Mutations in a minibinder against a TlpA family disulfide reductase

The target is a TlpA family protein disulfide reductase from Pseudomonadota. The modelled site consists of parts of two helices and the neighbouring loops, and it mixes nonpolar side chains with several arginines and lysines.

Target sequence: MNWTTKPLRALLVTALLSLPAMAVAPQGPAPGFRLETLDGKSVALEDLKGQVVMINFWASWCGPCRQEMPLLDKLYAKYKPMGFTLLGVNVEPDPKLATGFLEKTPVTFPILLDKDSSVSKLYQVAGMPSTVIVDRKGNLRWVHKGYKPGDENAYLDQIRALIREQ

Starting sequence of the 70-residue binder: MTEEEVEYIERMARRVVAAVRRLGKENEASYEYGFNSLVDFLQEDLPGLSREEIRRRYARGIREDKRRRQ

The two are predicted to dock like this:
């Protein structure tokens, strides 16, 4: 009479089913950078440790980028007093393209100039827009490619979760 | 309130005070902006939490922040 094999197999299967969700989140330090802002200042990601940071990579030719900009500005205004900042990284070589876009679609968050696309390459940006969220410790926690109406609800959920973290 | 909830409220109050300081203006208007944002945030998590309880802990956070910088 051998009753031990069935219970052990069932326990192993149950244990395996409890693992999967952790494997999909990005992990590890966000790539460091320093970029000039459109208004002539300088921002380094390292100096933003202690805050939750959203980085939005955009270009002036990007229709979905224009569509999401007002929503991003609302998120920025709502959460910046909670220890949150948003960086709009323009990936184009000519800053006048960013200025022209923003005349029609103004925002209040900092606009950074990635004129040689080096930072967008570090972040492996493949399409526009691309959005990443960095936690208070400087670790990359979330990546979102593209934009469709309603996607900002996922941004909001991620921002709130990371603001709550110790 | 539980000890865990008190600790959470106090942690969030300290973070908002620090965020207001990082925005570069330690004036009444900036602190009130931070306070209203904190109330909105905490009441979504703790709906029964009063504005007065939040203000007491936020005011304490401001005093502690100023003391630590002296």
């Amino acid at each position: 009479m051998n009753w031990t094999t069935k219970p052990l197999r069932a326990l192993l299967v149950t244990a395996l089913l409890s693992l999967p969700a952790m494997a999909v989140a990005p992990q590890g330090p966000a790539p460091g950078f320093r970029l000039e802002t459109l208004d002539g200042k300088s921002v380094a990601l390292e100096d933003l440790k202690g805050q939750v940071v959203m980085i939005n990579f955009w270009a002036s030719w990007c229709g979905p980028c224009r569509q999401e900009m007002p929503l991003l500005d609302k998120l920025y205004a709502k959460y910046k007093p909670m220890g949150f900042t948003l960086l709009g990284v323009n990936v184009e070589p000519d800053p006048k393209l960013a200025t022209g876009f923003l005349e029609k679609t103004p925002v209040t968050f900092p606009i950074l100039l990635d004129k040689d696309s080096s930072v967008s390459k570090l972040y492996q940006v493949a399409g526009m827009p691309s959005t990443v969220i960095v936690d208070r410790k400087g670790n990359l926690r979330w990546v979102h490619k593209g934009y469709k109406p309603g996607d900002e609800n996922a941004y909001l959920d991620q921002i709130r979760a990371l603001i709550r973290e110790q | 309130m539980t000890e865990e909830e008190v600790e959470y409220i106090e942690r969030m109050a300290r973070r908002v005070v620090a965020a207001v300081r990082r925005l570069g203006k330690e004036n009444e208007a900036s602190y009130e902006y931070g306070f209203n944002s904190l109330v909105d945030f905490l009441q979504e998590d703790l709906p029964g939490l009063s504005r007065e309880e939040i203000r007491r802990r936020y005011a304490r956070g401001i005093r502690e922040d100023k003391r630590r910088r002296q």

The starting design meets target residues from Ala77 to Met82 and from Arg160 to Gln166, along with Gln51 and Arg136, using its first two helices. All structures and binding outcomes here are in silico predictions from a model's assessment of the interface, not measurements. Each variant is made from, and compared with, the best design so far, called the incumbent. Mutations are always in the binder.

1. D45E lengthens Asp45 in helix 2, which forms salt bridges with target Arg160 and Arg164. The variant is a poorer predicted binder, and Asp45 stays. The model cannot place the mutant reliably. Since the charge is unchanged, the extra methylene probably moves the carboxylate out of position for the two arginines.

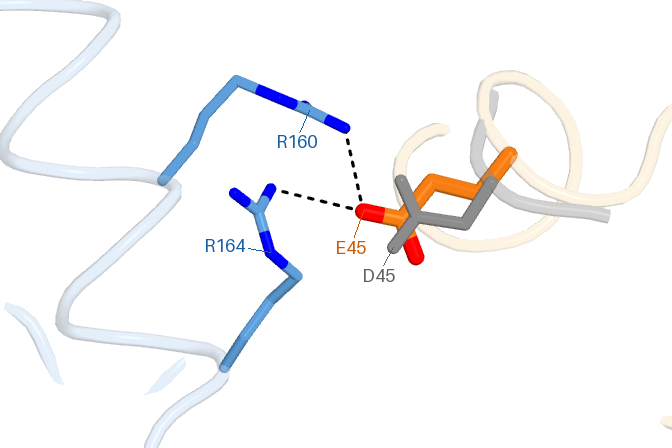
D45E is shown with the old side chain in gray, the new one in orange, and target Arg160 and Arg164 in blue. Only one of the repeated predictions is pictured each time, with dashes for its possible hydrogen bonds; some don't hold up in repeat predictions, and the text doesn't count them.

2. A19T alters Ala19 in helix 1, which rests against target Pro81. Predicted affinity falls sharply, and no dependable pose emerges. Threonine branches at its beta carbon, so it may crowd the target loop or sit poorly in the helix.

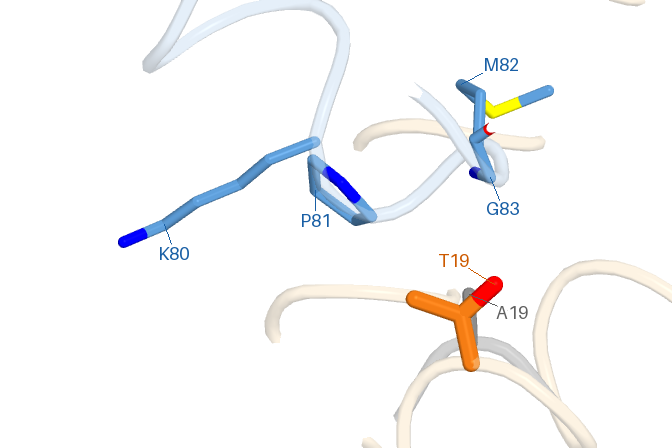
A19T is overlaid on the earlier pose, beside target Lys80, Pro81, Met82 and Gly83.

3. Y8D replaces Tyr8, a helix 1 residue that only grazes target Arg164. This variant scores far below the incumbent and has no well-defined binding mode. So slight a contact does not explain the loss, although aspartate's low helix propensity may contribute.

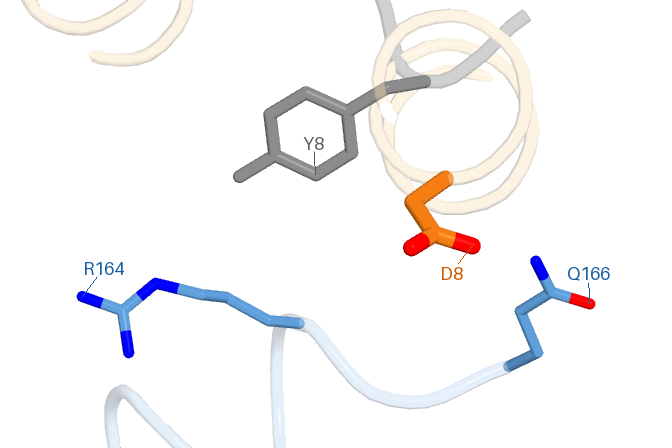
Y8D is overlaid on the earlier pose, near target Arg164 and Gln166.

4. Y33F and E44I change helix 2 together. Binder Tyr33 hydrogen-bonds to the backbone of target Ala77 and lies against Pro81, while binder Glu44 packs and forms a salt bridge with target Arg160. The pair is predicted to impair binding, and the pose becomes uncertain. Each mutation removes a polar interaction, so either could be responsible.

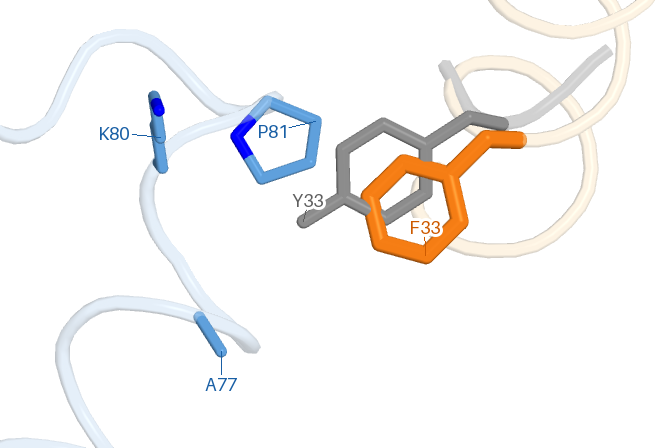
Y33F is shown with target Ala77, Lys80 and Pro81.

5. E44Y exchanges the same glutamate, the partner of target Arg160, for an aromatic residue. The variant underperforms badly in silico, leaving the starting design as the incumbent. No reliable complex is modelled, and the likely cause is that a neutral ring cannot replace the charge pairing.

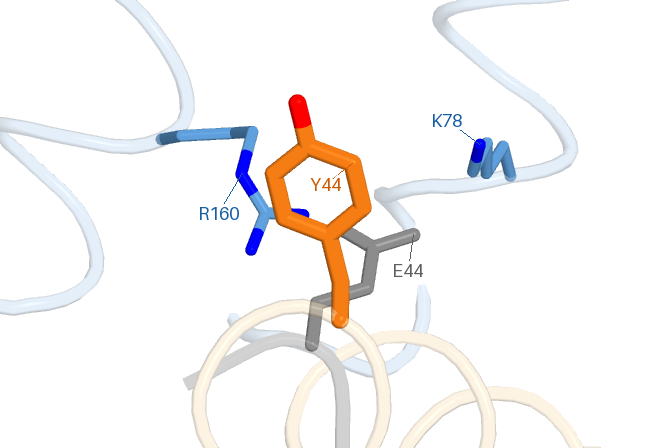
E44Y is shown with target Lys78 and Arg160.

6. V16A trims Val16 in helix 1, which contacts target Met82. Predicted affinity rises, and this variant becomes the incumbent. Ala16 only brushes target Pro81 and Met82, but binder Met12 and Leu38 now both pack against that methionine. The smaller, helix-favoring residue appears to let its neighbours settle around the target side chain.

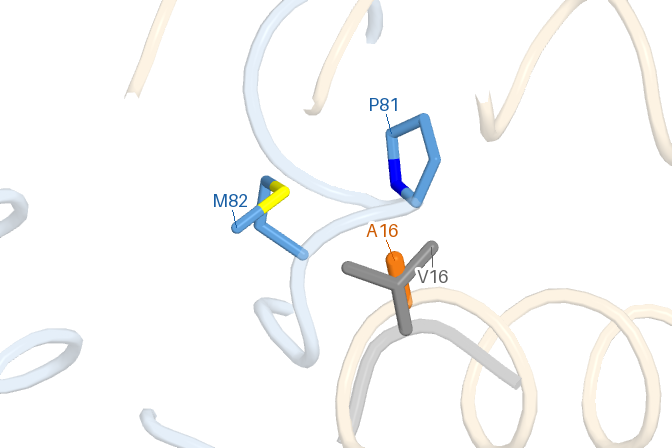
V16A is shown with target Pro81 and Met82.

7. M12Q puts an amide in place of Met12, which now reaches from helix 1 to target Met82 and Arg164. Predicted binding is essentially unchanged, and Met12 is kept. Gln12 hydrogen-bonds to the backbone of target Ile163. Elsewhere, binder Leu23 leaves target Lys80, and binder Phe41 loses a backbone hydrogen bond with target Arg160. The gains and losses plausibly cancel.

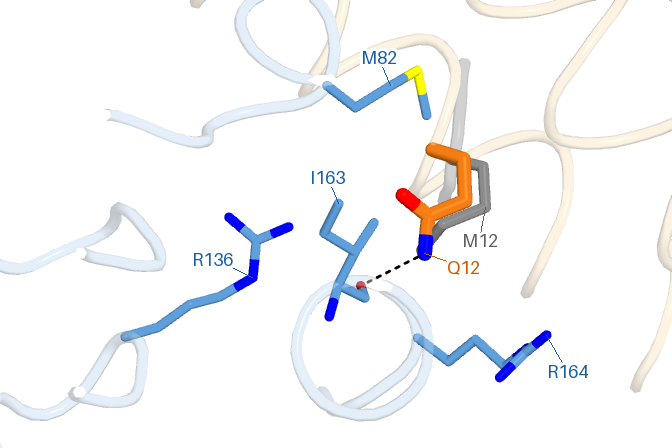
M12Q is shown with target Met82, Arg136, Ile163 and Arg164.

8. M12E and Y33W alter both contacting helices. Met12 touches target Met82 and Arg164, while Tyr33 bonds to the backbone of target Ala77 and lies along Lys80 and Pro81. The result is a much poorer predicted binder with no settled pose. A charge beside target Met82, a bulky indole in place of the phenol, or both may be at fault.

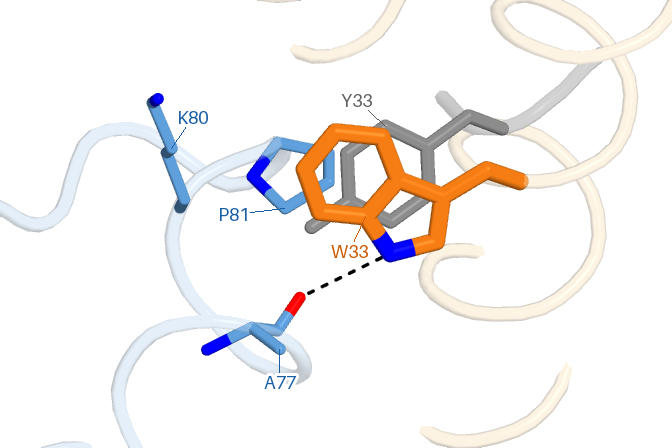
Y33W is shown with target Ala77, Lys80 and Pro81.

9. F41Y adds a hydroxyl to Phe41 in helix 2, whose ring sits among target Tyr79, Met82, Arg160, Ile163 and Arg164. The mutation is predicted to impair binding severely. The model finds no convincing placement, which suggests that this pocket lacks either room or a hydrogen-bond partner for the hydroxyl.

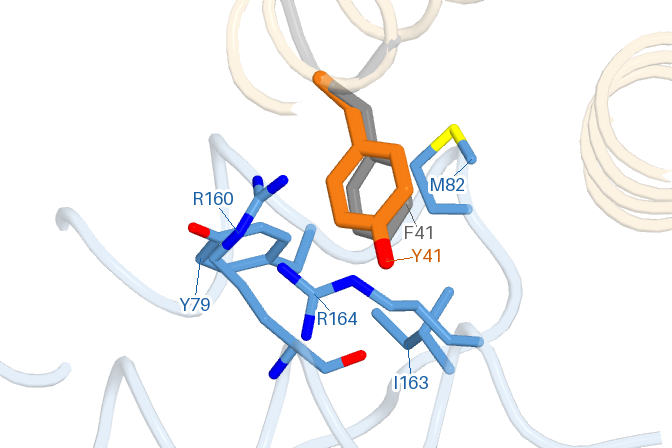
F41Y is overlaid on the earlier pose, among target Tyr79, Met82, Arg160, Ile163 and Arg164.

10. F41N swaps the ring in that pocket for a small polar side chain. Predicted affinity falls steeply, and the pose is again unresolved. Asparagine probably cannot cover the nonpolar surface that phenylalanine buries, including the aliphatic stems of the target arginines.

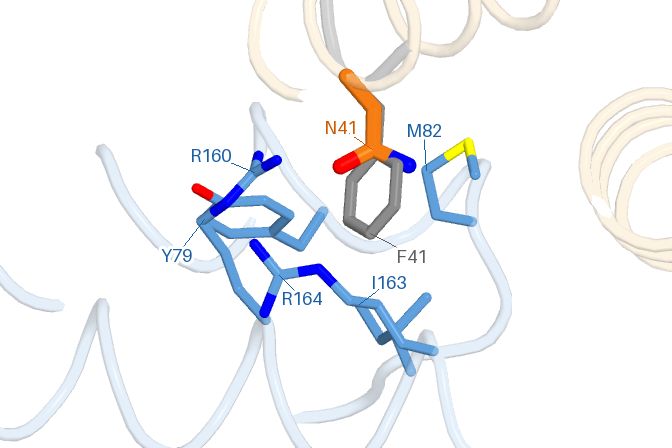
F41N is overlaid on the earlier pose, among target Tyr79, Met82, Arg160, Ile163 and Arg164.

11. R11K changes Arg11 in helix 1, which hydrogen-bonds to the backbone of target Arg164 and leans on Gln166. The variant scores below the incumbent, so Arg11 remains. Lys11 keeps the hydrogen bond but loses the packing with target Gln166. Arginine's broad, flat guanidinium group seems to offer more here than charge alone.

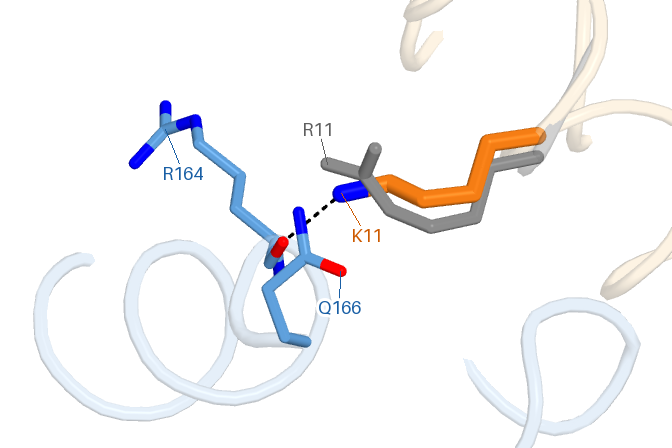
R11K is shown with target Arg164 and Gln166.

12. E7H replaces Glu7 in helix 1, which makes only a glancing contact with target Gln166. The variant scores about level with the incumbent and is not adopted. His7 has no persistent contact with the target, consistent with a peripheral position that contributes little.

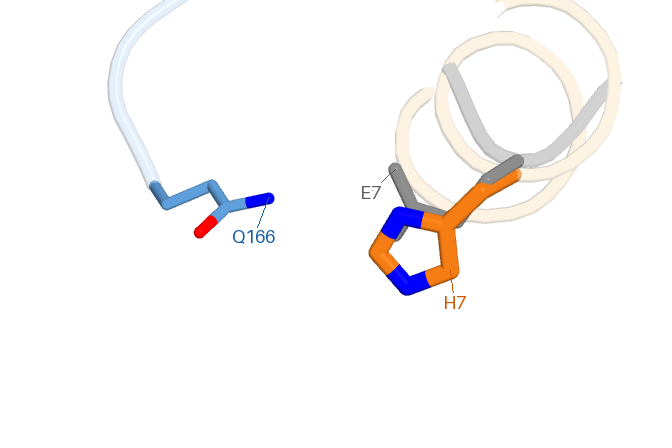
E7H is shown with target Gln166.

13. Y33F and E44F remove the hydroxyl that bonds to target Ala77 and the carboxylate that pairs with target Arg160. In silico, the double mutant underperforms by a wide margin and cannot be placed with confidence. By analogy with E44Y, an aromatic residue at position 44 could account for the loss, so the effect of Y33F remains unknown.

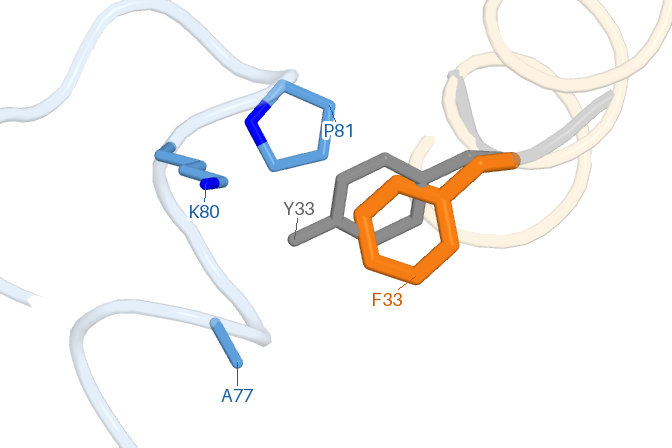
Y33F is overlaid on the earlier pose, beside target Ala77, Lys80 and Pro81.

14. A19E puts a long acidic side chain where Ala19 meets target Pro81. The variant is a far better predicted binder and becomes the incumbent, carrying V16A with it. Glu19 packs against target Pro81 and Gly83 and hydrogen-bonds to target Gln51, as binder Arg22 now also does. Unlike threonine, glutamate is unbranched near the backbone, which may let it run along the loop to a polar partner.

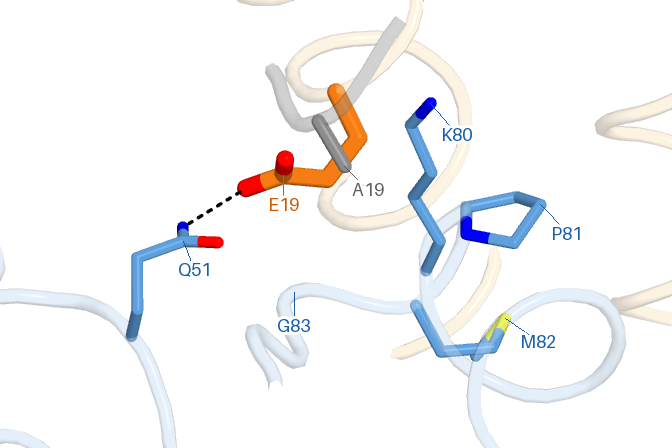
A19E is shown with target Gln51, Lys80, Pro81, Met82 and Gly83.

15. E19T substitutes threonine for the glutamate that contacts target Gln51, Pro81 and Gly83. Predicted affinity falls, and Glu19 is retained. The binder adopts a different pose, in which Thr19 packs against and hydrogen-bonds to target Trp61. Together with A19T, this suggests that threonine fits poorly beside the target's Pro81 loop.

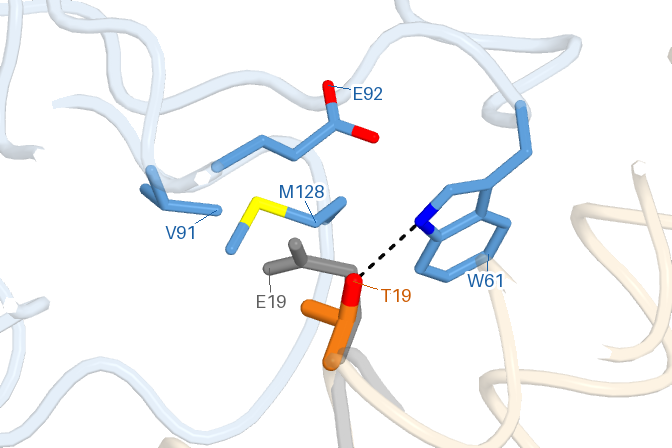
E19T is shown with the earlier binder overlaid on the new pose, near target Trp61, Val91, Glu92 and Met128.

16. M12Q is now made in the Glu19 background, where Met12 rests on target Met82. Predicted affinity holds roughly steady, and the incumbent stands. Gln12 maintains that contact and adds a hydrogen bond to the backbone of target Ile163. The cost of stripping water from the amide may offset the new bond.

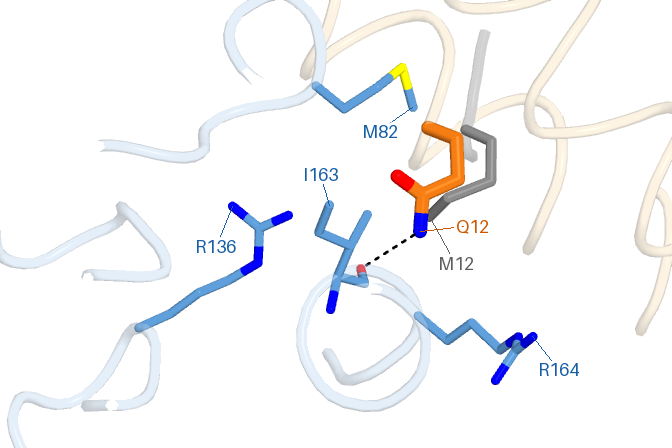
M12Q is shown beside target Met82, Arg136, Ile163 and Arg164.

17. L23A and S37A place an alanine in each contacting helix, where Leu23 touches target Lys80 and Ser37 touches target Pro81. The pair is predicted to improve binding, and both mutations are carried forward. Ala23 makes no lasting target contact, Ala37 stays against target Pro81, and binder Met12 regains its packing with target Arg164. Alanine may suit the proline ring better than serine does, or may stabilize the helices, but neither mutation can be credited alone.

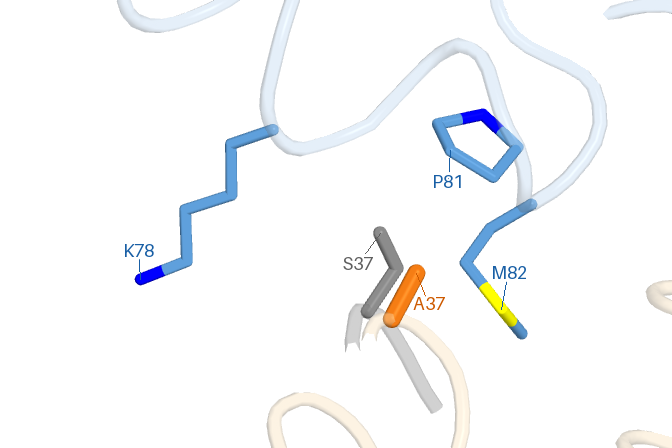
S37A is shown with target Lys78, Pro81 and Met82.

18. F41G deletes the side chain lodged among target Tyr79, Met82, Arg160, Ile163 and Arg164. The variant scores far below the incumbent and yields no trustworthy pose. Glycine presumably leaves the pocket empty and may also loosen helix 2.

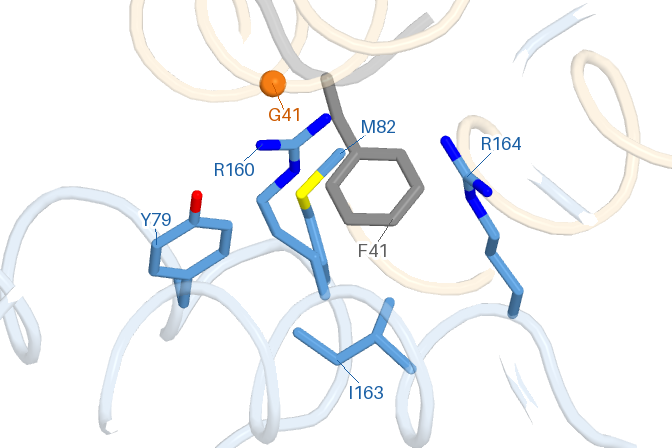
F41G is shown with target Tyr79, Met82, Arg160, Ile163 and Arg164.

19. F41D and E44Q replace the pocket phenylalanine with an acid and neutralize Glu44, which now forms salt bridges with target Lys78 and Arg160. Predicted affinity falls greatly, and neither mutation is kept. The binding mode is undefined. Given the other substitutions at position 41, losing the ring is probably enough, though the lost salt bridges may add to the effect.

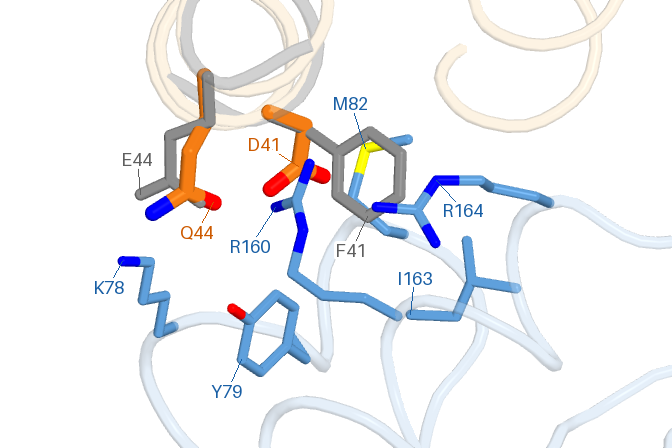
F41D and E44Q are overlaid on the earlier pose, among target Lys78, Tyr79, Met82, Arg160, Ile163 and Arg164.

The best design overall is variant 17, which carries V16A, A19E, L23A and S37A. It is a far better predicted binder than the starting design, and its interface is modelled with confidence.

Final sequence: MTEEEVEYIERMARRAVAEVRRAGKENEASYEYGFNALVDFLQEDLPGLSREEIRRRYARGIREDKRRRQ

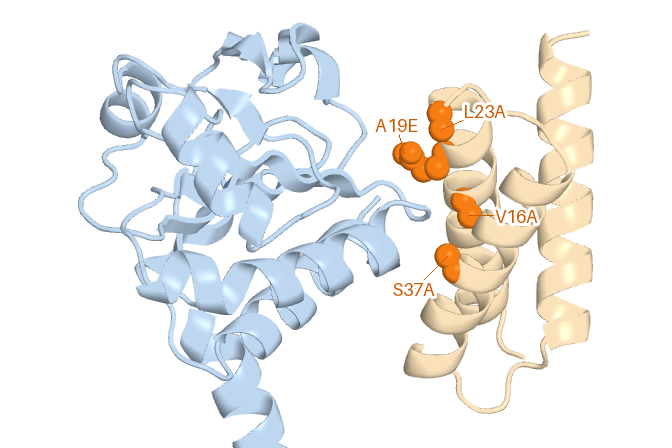
The final complex is shown with the target in pale blue, the binder in pale orange, and the side chains that differ from the start as orange spheres.

Against this target, the predictions favor a nonpolar core bordered by precisely placed charges. Binder Phe41 fills the pocket formed by target Tyr79, Met82, Arg160, Ile163 and Arg164, and every replacement tried, even tyrosine, is strongly disfavored. Beside it, binder Glu44 and Asp45 pair with the basic patch of target Lys78, Arg160 and Arg164. The model prefers glutamate to an aromatic residue at position 44, and the shorter acid at position 45.

Around target Pro81 and Met82, the predictions favor alanine at binder position 16, with Met12 and Leu38 supplying the packing, and alanines at positions 23 and 37 taken together. Position 19 does best with glutamate, although the final model retains only its packing against target Pro81, so the hydrogen bond to target Gln51 may not be the whole explanation. The beta-branched residues tried at positions 16 and 19 are both disfavored.

At the edges, binder Arg11 and Arg15 hydrogen-bond to the backbone near the target's C terminus, and arginine is predicted to serve better than lysine at position 11. Binder Tyr8, which lies against target Arg164 in the final model, is much preferred to aspartate. Binder Tyr33 keeps its bond to target Ala77, but it is never mutated alone, so its importance is uncertain. The clearest latitude lies at positions 7 and 12, where histidine and glutamine, respectively, leave predicted binding about the same.